Designing a minibinder against an HPt domain

The target was a histidine-containing phosphotransfer (HPt) domain-containing protein from Rhodobacterales, and the sequence used may represent just one domain of it. Its binding site was a mostly helical surface where hydrophobic side chains lay among acidic ones.

Target sequence: MENADIDLAALKRLLEVVGGDVEELEDLRNDYFEDAPELVRRILDAAGRADLTALKIAAHTLKSNARDFGAARLAELCAVLERTCLEGGPEDPVGLARRIRDEEDLARRALAGLNLGDLEGPRSER

Starting binder, 64 residues: SIEEALEILERNGSKVSVRQFRALIKQIKEGDRSAKEALRPFLERFDPERYQRLIDLLRDVLEA

Folding the sequences together gives this model.
């Protein structure tokens, strides 16, 4: 059984970005669900064309979004792709792009299963 | 201006980054110091090539 581990500390930081508003964090997660598959499509398409500039740009964006949502494995794969594009390109860009697609699917399912209301911290302390 | 900064962020095509930006601006307008302190690192992370331009466009917000 494959699971993506979501870093809850990252999600708590996102909650702070939206002012502690869980409903706004839900909306941000929905934006991620729209952005991430499109970025994966761009990565797959650019890999098939060996377009290193397009690969680097899409990998950078997905890396940043994945880090924000605590999808650490997805973010690491994107960081590798971005870095190797700067070094002349990956040896197997289509293979790496497919790993990113698979990991994005796992991260998206894990994020969808989280109750974001559980991220509100325990009581304030004085 | 905020509108000019939004155009730059929207051109990069990430709904996540645009929503985060709007949330930060709203909180800054409501007087939240943490949101004000977070704006510069946010802009640098998401658009480092245009960071200085974005800071210039947002000077009134950052200095208010």
């Amino acid at each position: 059984m494959e699971n993506a581990d979501i870093d809850l500390a990252a999600l708590k930081r996102l909650l702070e970005v939206v002012g502690g508003d869980v409903e706004e964090l839900e909306d941000l997660r929905n934006d991620y669900f729209e952005d991430a598959p499109e970025l994966v499509r761009r990565i797959l398409d650019a890999a098939g064309r060996a377009d290193l500039t397009a690969l680097k740009i899409a990998a950078h964006t997905l890396k940043s979004n994945a880090r924000d949502f605590g999808a650490a494995r997805l973010a690491e794969l994107c960081a590798v792709l971005e870095r190797t594009c700067l070094e002349g390109g990956p040896e197997d860009p289509v293979g790496l792009a497919r790993r990113i697609r698979d990991e994005e699917d796992l991260a998206r399912r894990a994020l969808a299963g989280l109750n974001l209301g559980d991220l509100e911290g325990p009581r304030s302390e004085r | 201006s905020i509108e000019e900064a939004l155009e730059i962020l929207e051109r990069n095509g990430s709904k996540v980054s645009v929503r985060q930006f709007r949330a930060l601006i709203k909180q800054i307008k409501e007087g939240d110091r943490s949101a004000k302190e977070a704006l510069r690192p946010f802009l640098e992370r998401f658009d480092p090539e245009r960071y200085q331009r974005l800071i210039d466009l947002l000077r009134d917000v950052l200095e208010a």

All structures and binding effects described here were computed, and however reasonable they seem, none was measured. A script chose the substitutions, making each variant from the best design so far, called the incumbent.

At the start, helix 2 of the binder supplied most of the interface. Its V16 lay against target L28, D31, Y32, N65 and F69, while its K15 and R19 paired with acidic target residues. From binder helix 3, R45 reached target D68.

The first variant combined S14Q, K15R and F46I. Binder S14, in a loop, had hydrogen-bonded to target D35, as had the backbone of K15, which also touched target D31 and formed a salt bridge with E34. Binder F46 had no stable contact. The calculation strongly disfavored the variant and gave no reliable bound structure. Disturbed bonding around target D35 was a possible cause, but no single substitution could be blamed.

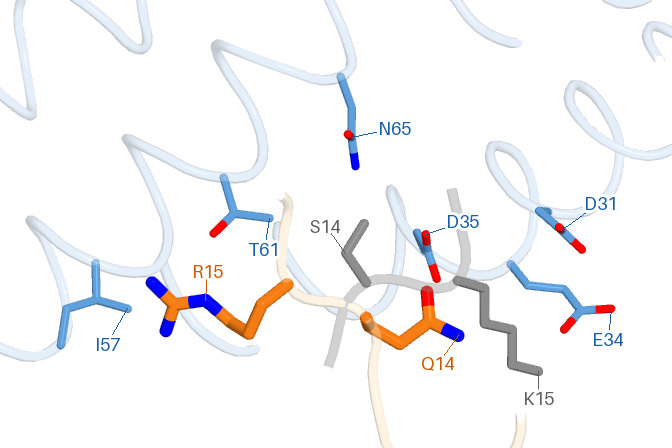
Binder K15R and S14Q are overlaid on the earlier pose, with old side chains gray, new ones orange, and target D31, E34, D35, I57, T61 and N65 blue. Throughout, dashed lines are the polar contacts of just the one model drawn; the discussion ignores those that don't recur across predictions.

Next came R19K, Q20I and R45K. Binder R19 had formed salt bridges with target E24, D27 and D31. Binder Q20 had touched target V17 and L28 and hydrogen-bonded to D68, the partner of binder R45. The predicted effect was negative, and the binder could not be placed with confidence. Because lysine preserves arginine's charge, the result suggested that reach or hydrogen-bonding geometry mattered somewhere among these positions.

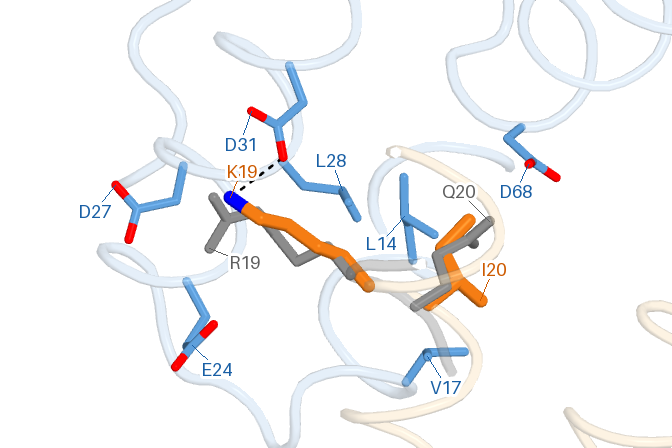
Binder R19K and Q20I are shown with target L14, V17, E24, D27, L28, D31 and D68.

A38Q changed a helix 3 alanine that had no lasting contact with the target. This variant came out ahead in the prediction and became the incumbent. The glutamine only grazed target V17, so the contacts did little to explain the gain.

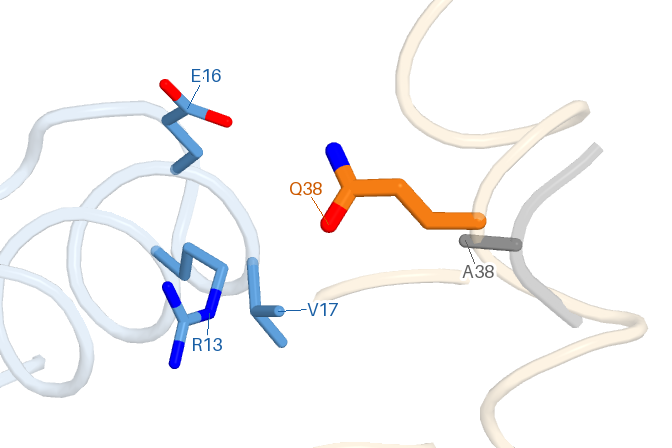
Binder A38Q appears beside target R13, E16 and V17.

L24A shortened a helix 2 leucine that had rested against target V17. It was expected to hurt binding badly, and no dependable pose emerged. The leucine probably provided important hydrophobic cover for V17, though it may also have supported the binder's own fold.

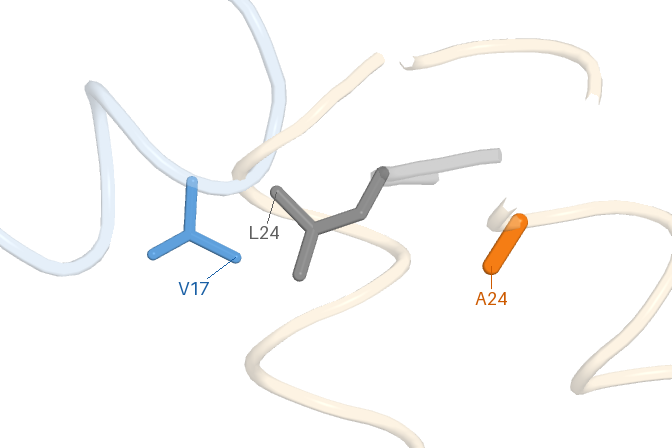
Binder L24A is overlaid on the earlier pose beside target V17.

R19G, L24E and R45W were tried together. Binder R19 had engaged the acidic patch around target D27, L24 had covered target V17, and R45 had paired with target D68 while its backbone bonded to H60. The variant fell far behind in the prediction, with no trustworthy placement. Lost salt bridges, a helix-weakening glycine and a charge beside a hydrophobic residue were all plausible contributors.

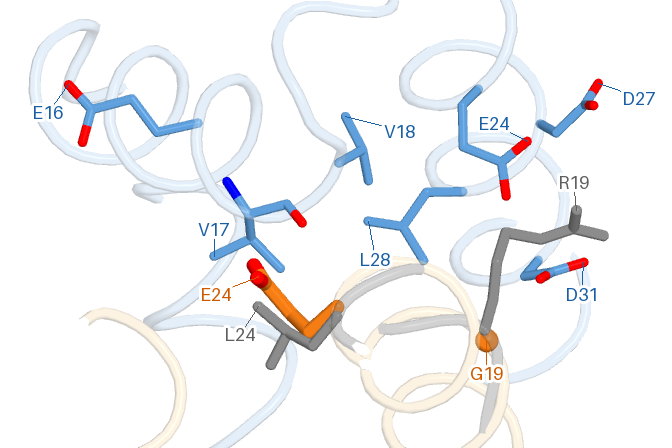
Binder R19G and L24E are overlaid on the earlier pose near target E16, V17, V18, E24, D27, L28 and D31.

Q27R replaced a helix 2 glutamine that had hydrogen-bonded to the backbone of target V17 and G19. The calculation favored it, and it was carried forward with Q38. The arginine bonded to the backbone of target E16 and V17. Elsewhere, binder Q20 regained its bond to target D68, and binder R45 gained one to the backbone of target S64. Arginine's long, hydrogen-donating side chain probably suited the exposed carbonyls near the end of the target helix.

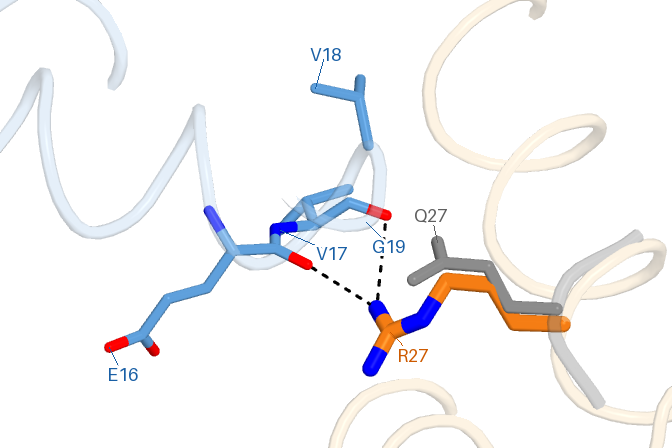
Binder Q27R is shown with target E16, V17, V18 and G19.

Another variant joined A23E, Q38M and R45N. Binder A23 had sat against target V18, Q38 had brushed target E16 and V17, and R45 had engaged target H60, S64, N65 and D68. The predicted effect was strongly negative, and the binding geometry was uncertain. Glutamate may have been repelled by the acidic surface, and asparagine could not preserve a salt bridge, but these effects were not separable.

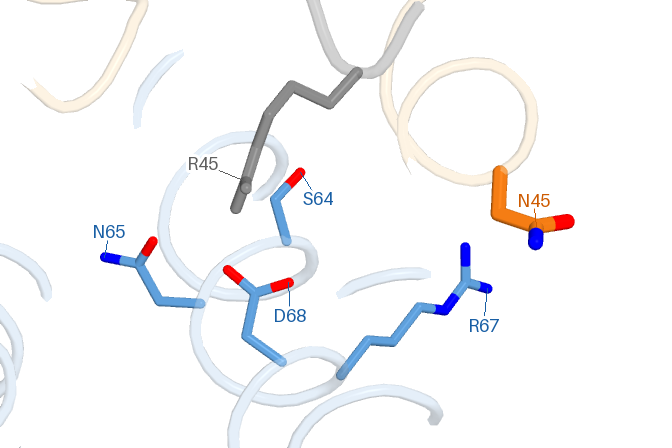
Binder R45N is overlaid on the earlier pose with target S64, N65, R67 and D68.

E7A, S34K and F46Y altered a position in helix 1 and two in helix 3, none in steady contact with the target. The combination was expected to help, and all three entered the incumbent. Binder K34 formed a salt bridge with target E16, while A7 still had no partner. Binder Y46 lay against target S64 and D68, hydrogen-bonded to N65 and D68, and bonded through its backbone to H60. In the following binder loop, P48 met target H60 and E49 paired with target K56. Both the new positive charge and the tyrosine hydroxyl plausibly contributed, although this variant could not divide the credit.

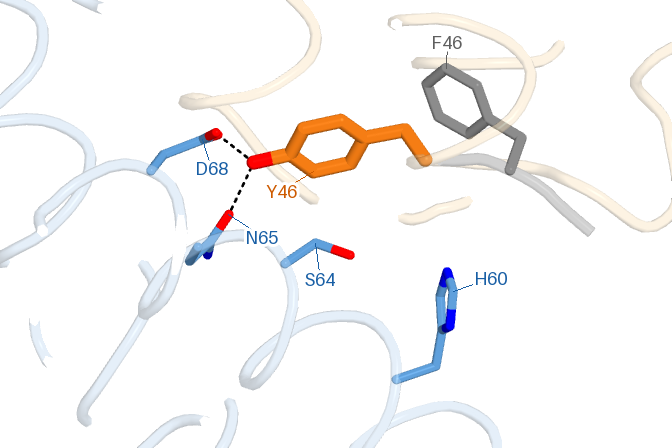
Binder F46Y appears with target H60, S64, N65 and D68.

P41E replaced a helix 3 proline that lacked a regular partner on the target. The prediction was essentially unchanged, so the incumbent stayed. Glutamate found no partner either, suggesting that this position had little role in the interface.

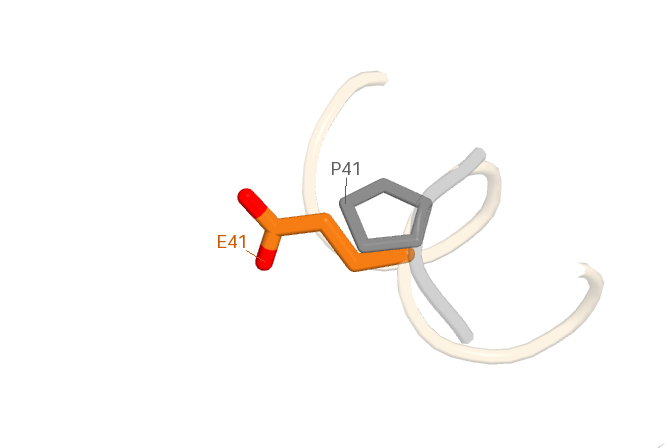
Binder P41E is shown with no target residue near enough to draw.

V16I enlarged the helix 2 valine nestled among target L28, D31, Y32, N65 and F69, whose own backbone bonded to target D35. It was heavily disfavored by the calculation, which yielded no convincing complex. Isoleucine adds only one carbon, so the pocket probably had little room to spare.

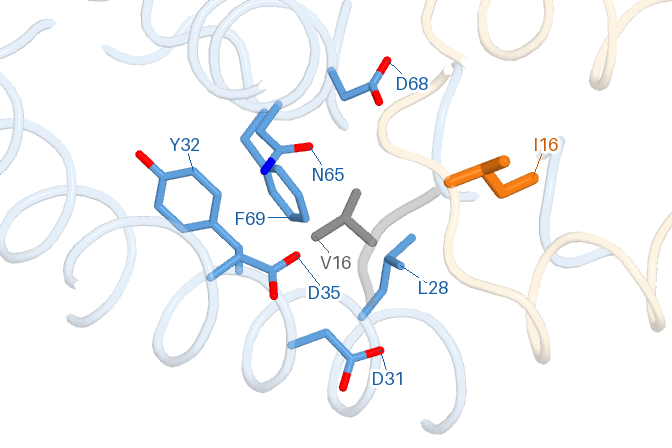
Binder V16I is overlaid on the earlier pose among target L28, D31, Y32, D35, N65, D68 and F69.

S17A removed the hydroxyl from the neighboring binder serine, which had no persistent target contact. The variant came out about level in the prediction and was not kept. Alanine also stayed clear of the target, so the hydroxyl appeared dispensable.

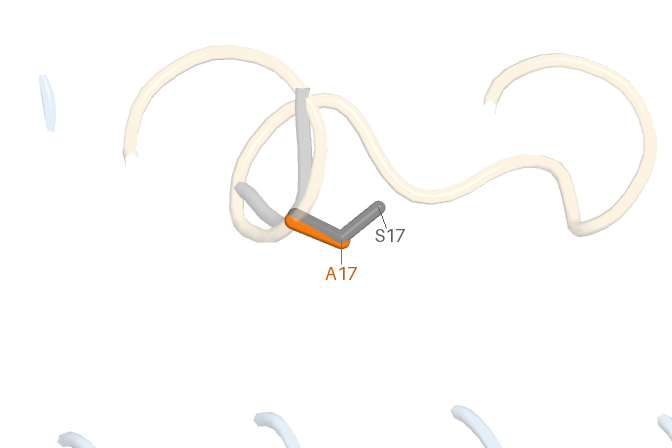
Binder S17A appears with no target residue within drawing distance.

Q20K changed the helix 2 glutamine that now touched target L14, V17 and L28 and hydrogen-bonded to D68. The predicted effect was large and negative. Lysine kept those neighbors and formed a salt bridge with D68, but binder Y46 lost its bonds to target H60 and N65 and its close fit against D68. The new charge pair may have come at the cost of the surrounding network, or of partly burying a charge among hydrophobic residues.

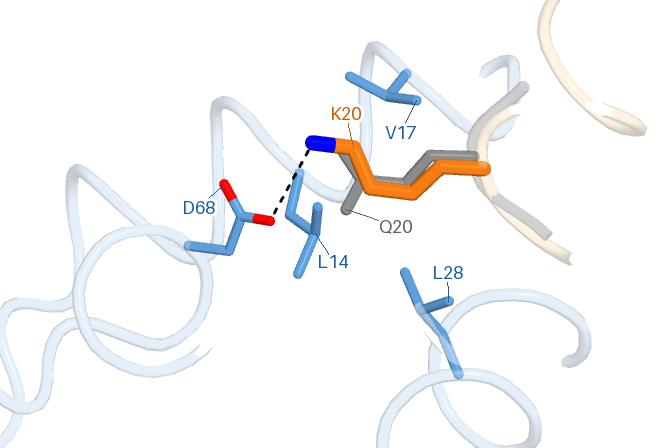
Binder Q20K is shown with target L14, V17, L28 and D68.

A23V added bulk to the helix 2 alanine facing target V18. This substitution was expected to hurt. Valine touched both V18 and E24 on the target, but packing was lost between binder V16 and target L28, binder R19 and target E24, and binder K34 and target E16. The larger side chain probably acted as a wedge, shifting the binder.

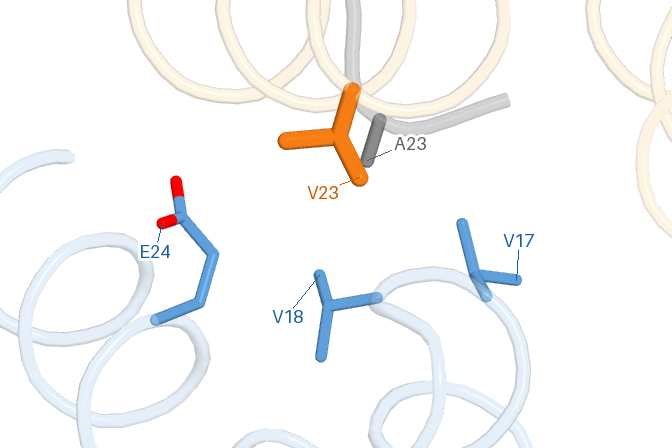
Binder A23V appears beside target V17, V18 and E24.

V16L returned to the binder valine in the pocket lined by target L28, Y32 and F69. It came out far behind in the prediction. Leucine touched the same pocket residues, yet the hydrogen bonds from binder positions 14, 15 and 16 to target D35 all disappeared, and binder R45 came near the like-charged target R13. Taken with V16I, this suggested that extra bulk kept the start of helix 2 from seating properly.

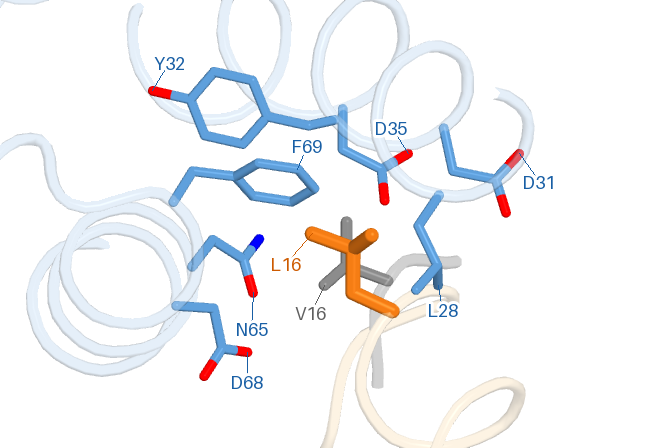
Binder V16L is shown among target L28, D31, Y32, D35, N65, D68 and F69.

Y46G stripped the side chain from the binder residue that had engaged target H60, S64, N65 and D68. The calculation disfavored it sharply and left the pose unresolved. Losing the ring and hydroxyl was the likely cause, although glycine could also have loosened helix 3.

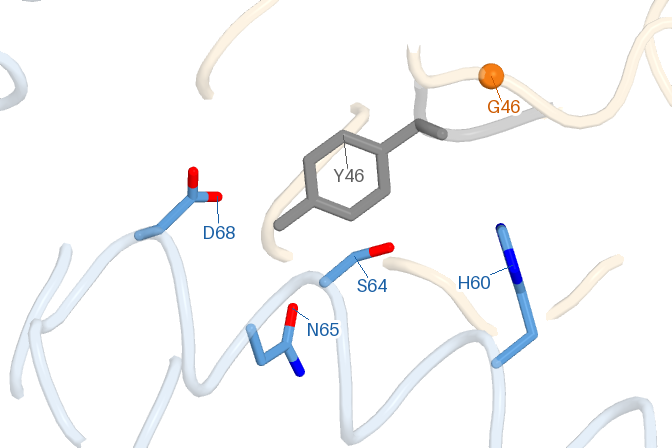
Binder Y46G is overlaid on the earlier pose with target H60, S64, N65 and D68.

Q38D replaced the binder glutamine that lightly brushed target E16. It was expected to hurt considerably. Aspartate made no stable contact, binder S14 and Y46 lost their bonds to target D35 and H60 respectively, and binder K34 no longer lay against target E16. Repulsion between the new carboxylate and E16 was a reasonable explanation.

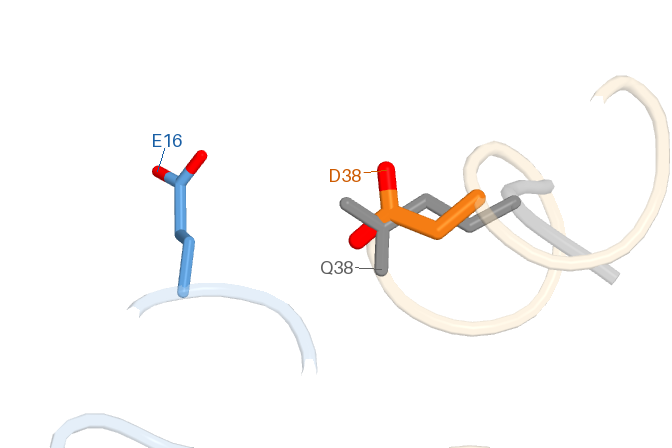
Binder Q38D appears beside target E16.

A23T, R45S and L58M came together. Binder A23 had touched target V18, R45 had bonded to target H60 and D68, and L58 in helix 4 had no consistent contact. The predicted effect was strongly negative. Threonine still met V18, serine merely skimmed target S64, and methionine stayed out of the interface, while binder V16 lost contact with target L28. The missing salt bridge probably mattered, and the resemblance to A23V suggested crowding too, but neither cause was isolated.

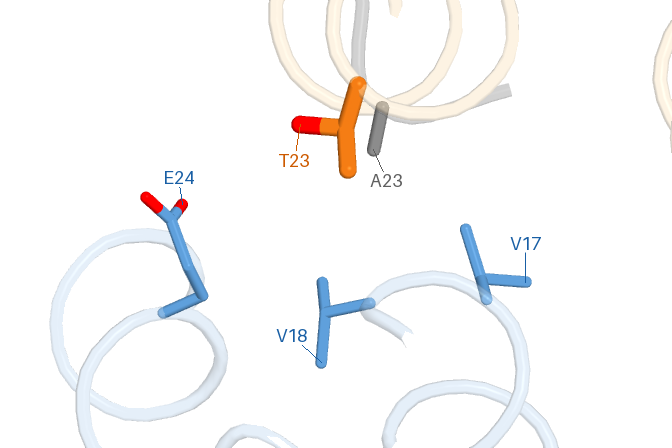
Binder A23T is shown with target V17, V18 and E24.

Q20A trimmed the binder glutamine spanning target L14, V17, L28 and D68. This variant was strongly disfavored by the calculation. Alanine scarcely reached V17 and L28 and could not hydrogen-bond to D68, and binder V16 again lost contact with target L28. Together with Q20K, the result suggested that the position needed both length and a neutral polar tip.

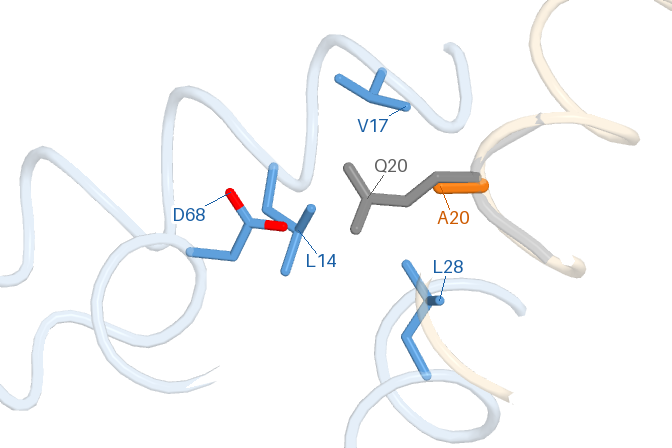
Binder Q20A appears with target L14, V17, L28 and D68.

The best design overall carried E7A, Q27R, S34K, A38Q and F46Y. It came out far ahead of the start in the prediction, and its interface was modelled with confidence.

Final binder: SIEEALAILERNGSKVSVRQFRALIKRIKEGDRKAKEQLRPFLERYDPERYQRLIDLLRDVLEA

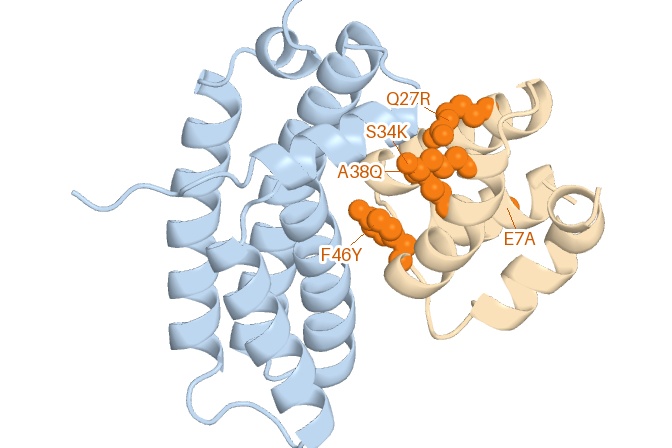
The whole final complex is shown with the target pale blue, the binder pale orange and side chains that differ from the start as orange spheres.

The predictions favored a binder whose helix 2 fitted closely against the target's hydrophobic patch. That meant valine at binder position 16, glutamine at 20, a small alanine at 23 and leucine at 24. Around this core, binder S14 and the backbone of K15 and V16 held target D35, K15 and R19 met acidic side chains, and R27 bonded to the target backbone. Positions 14, 15, 19 and 45 were changed only in combinations, so their individual requirements were less certain.

On binder helix 3, the predictions favored glutamine at 38 and a combination of K34 facing target E16 with R45 and Y46 around target D68. Binder positions 17 and 41 tolerated the substitutions tried. The changes to avoid were added bulk at 16 or 23, truncation at 20, 24 or 46, lysine at 20 and aspartate at 38. Even on this acidic target, a new salt bridge did not improve predicted binding when the neighboring contacts gave way.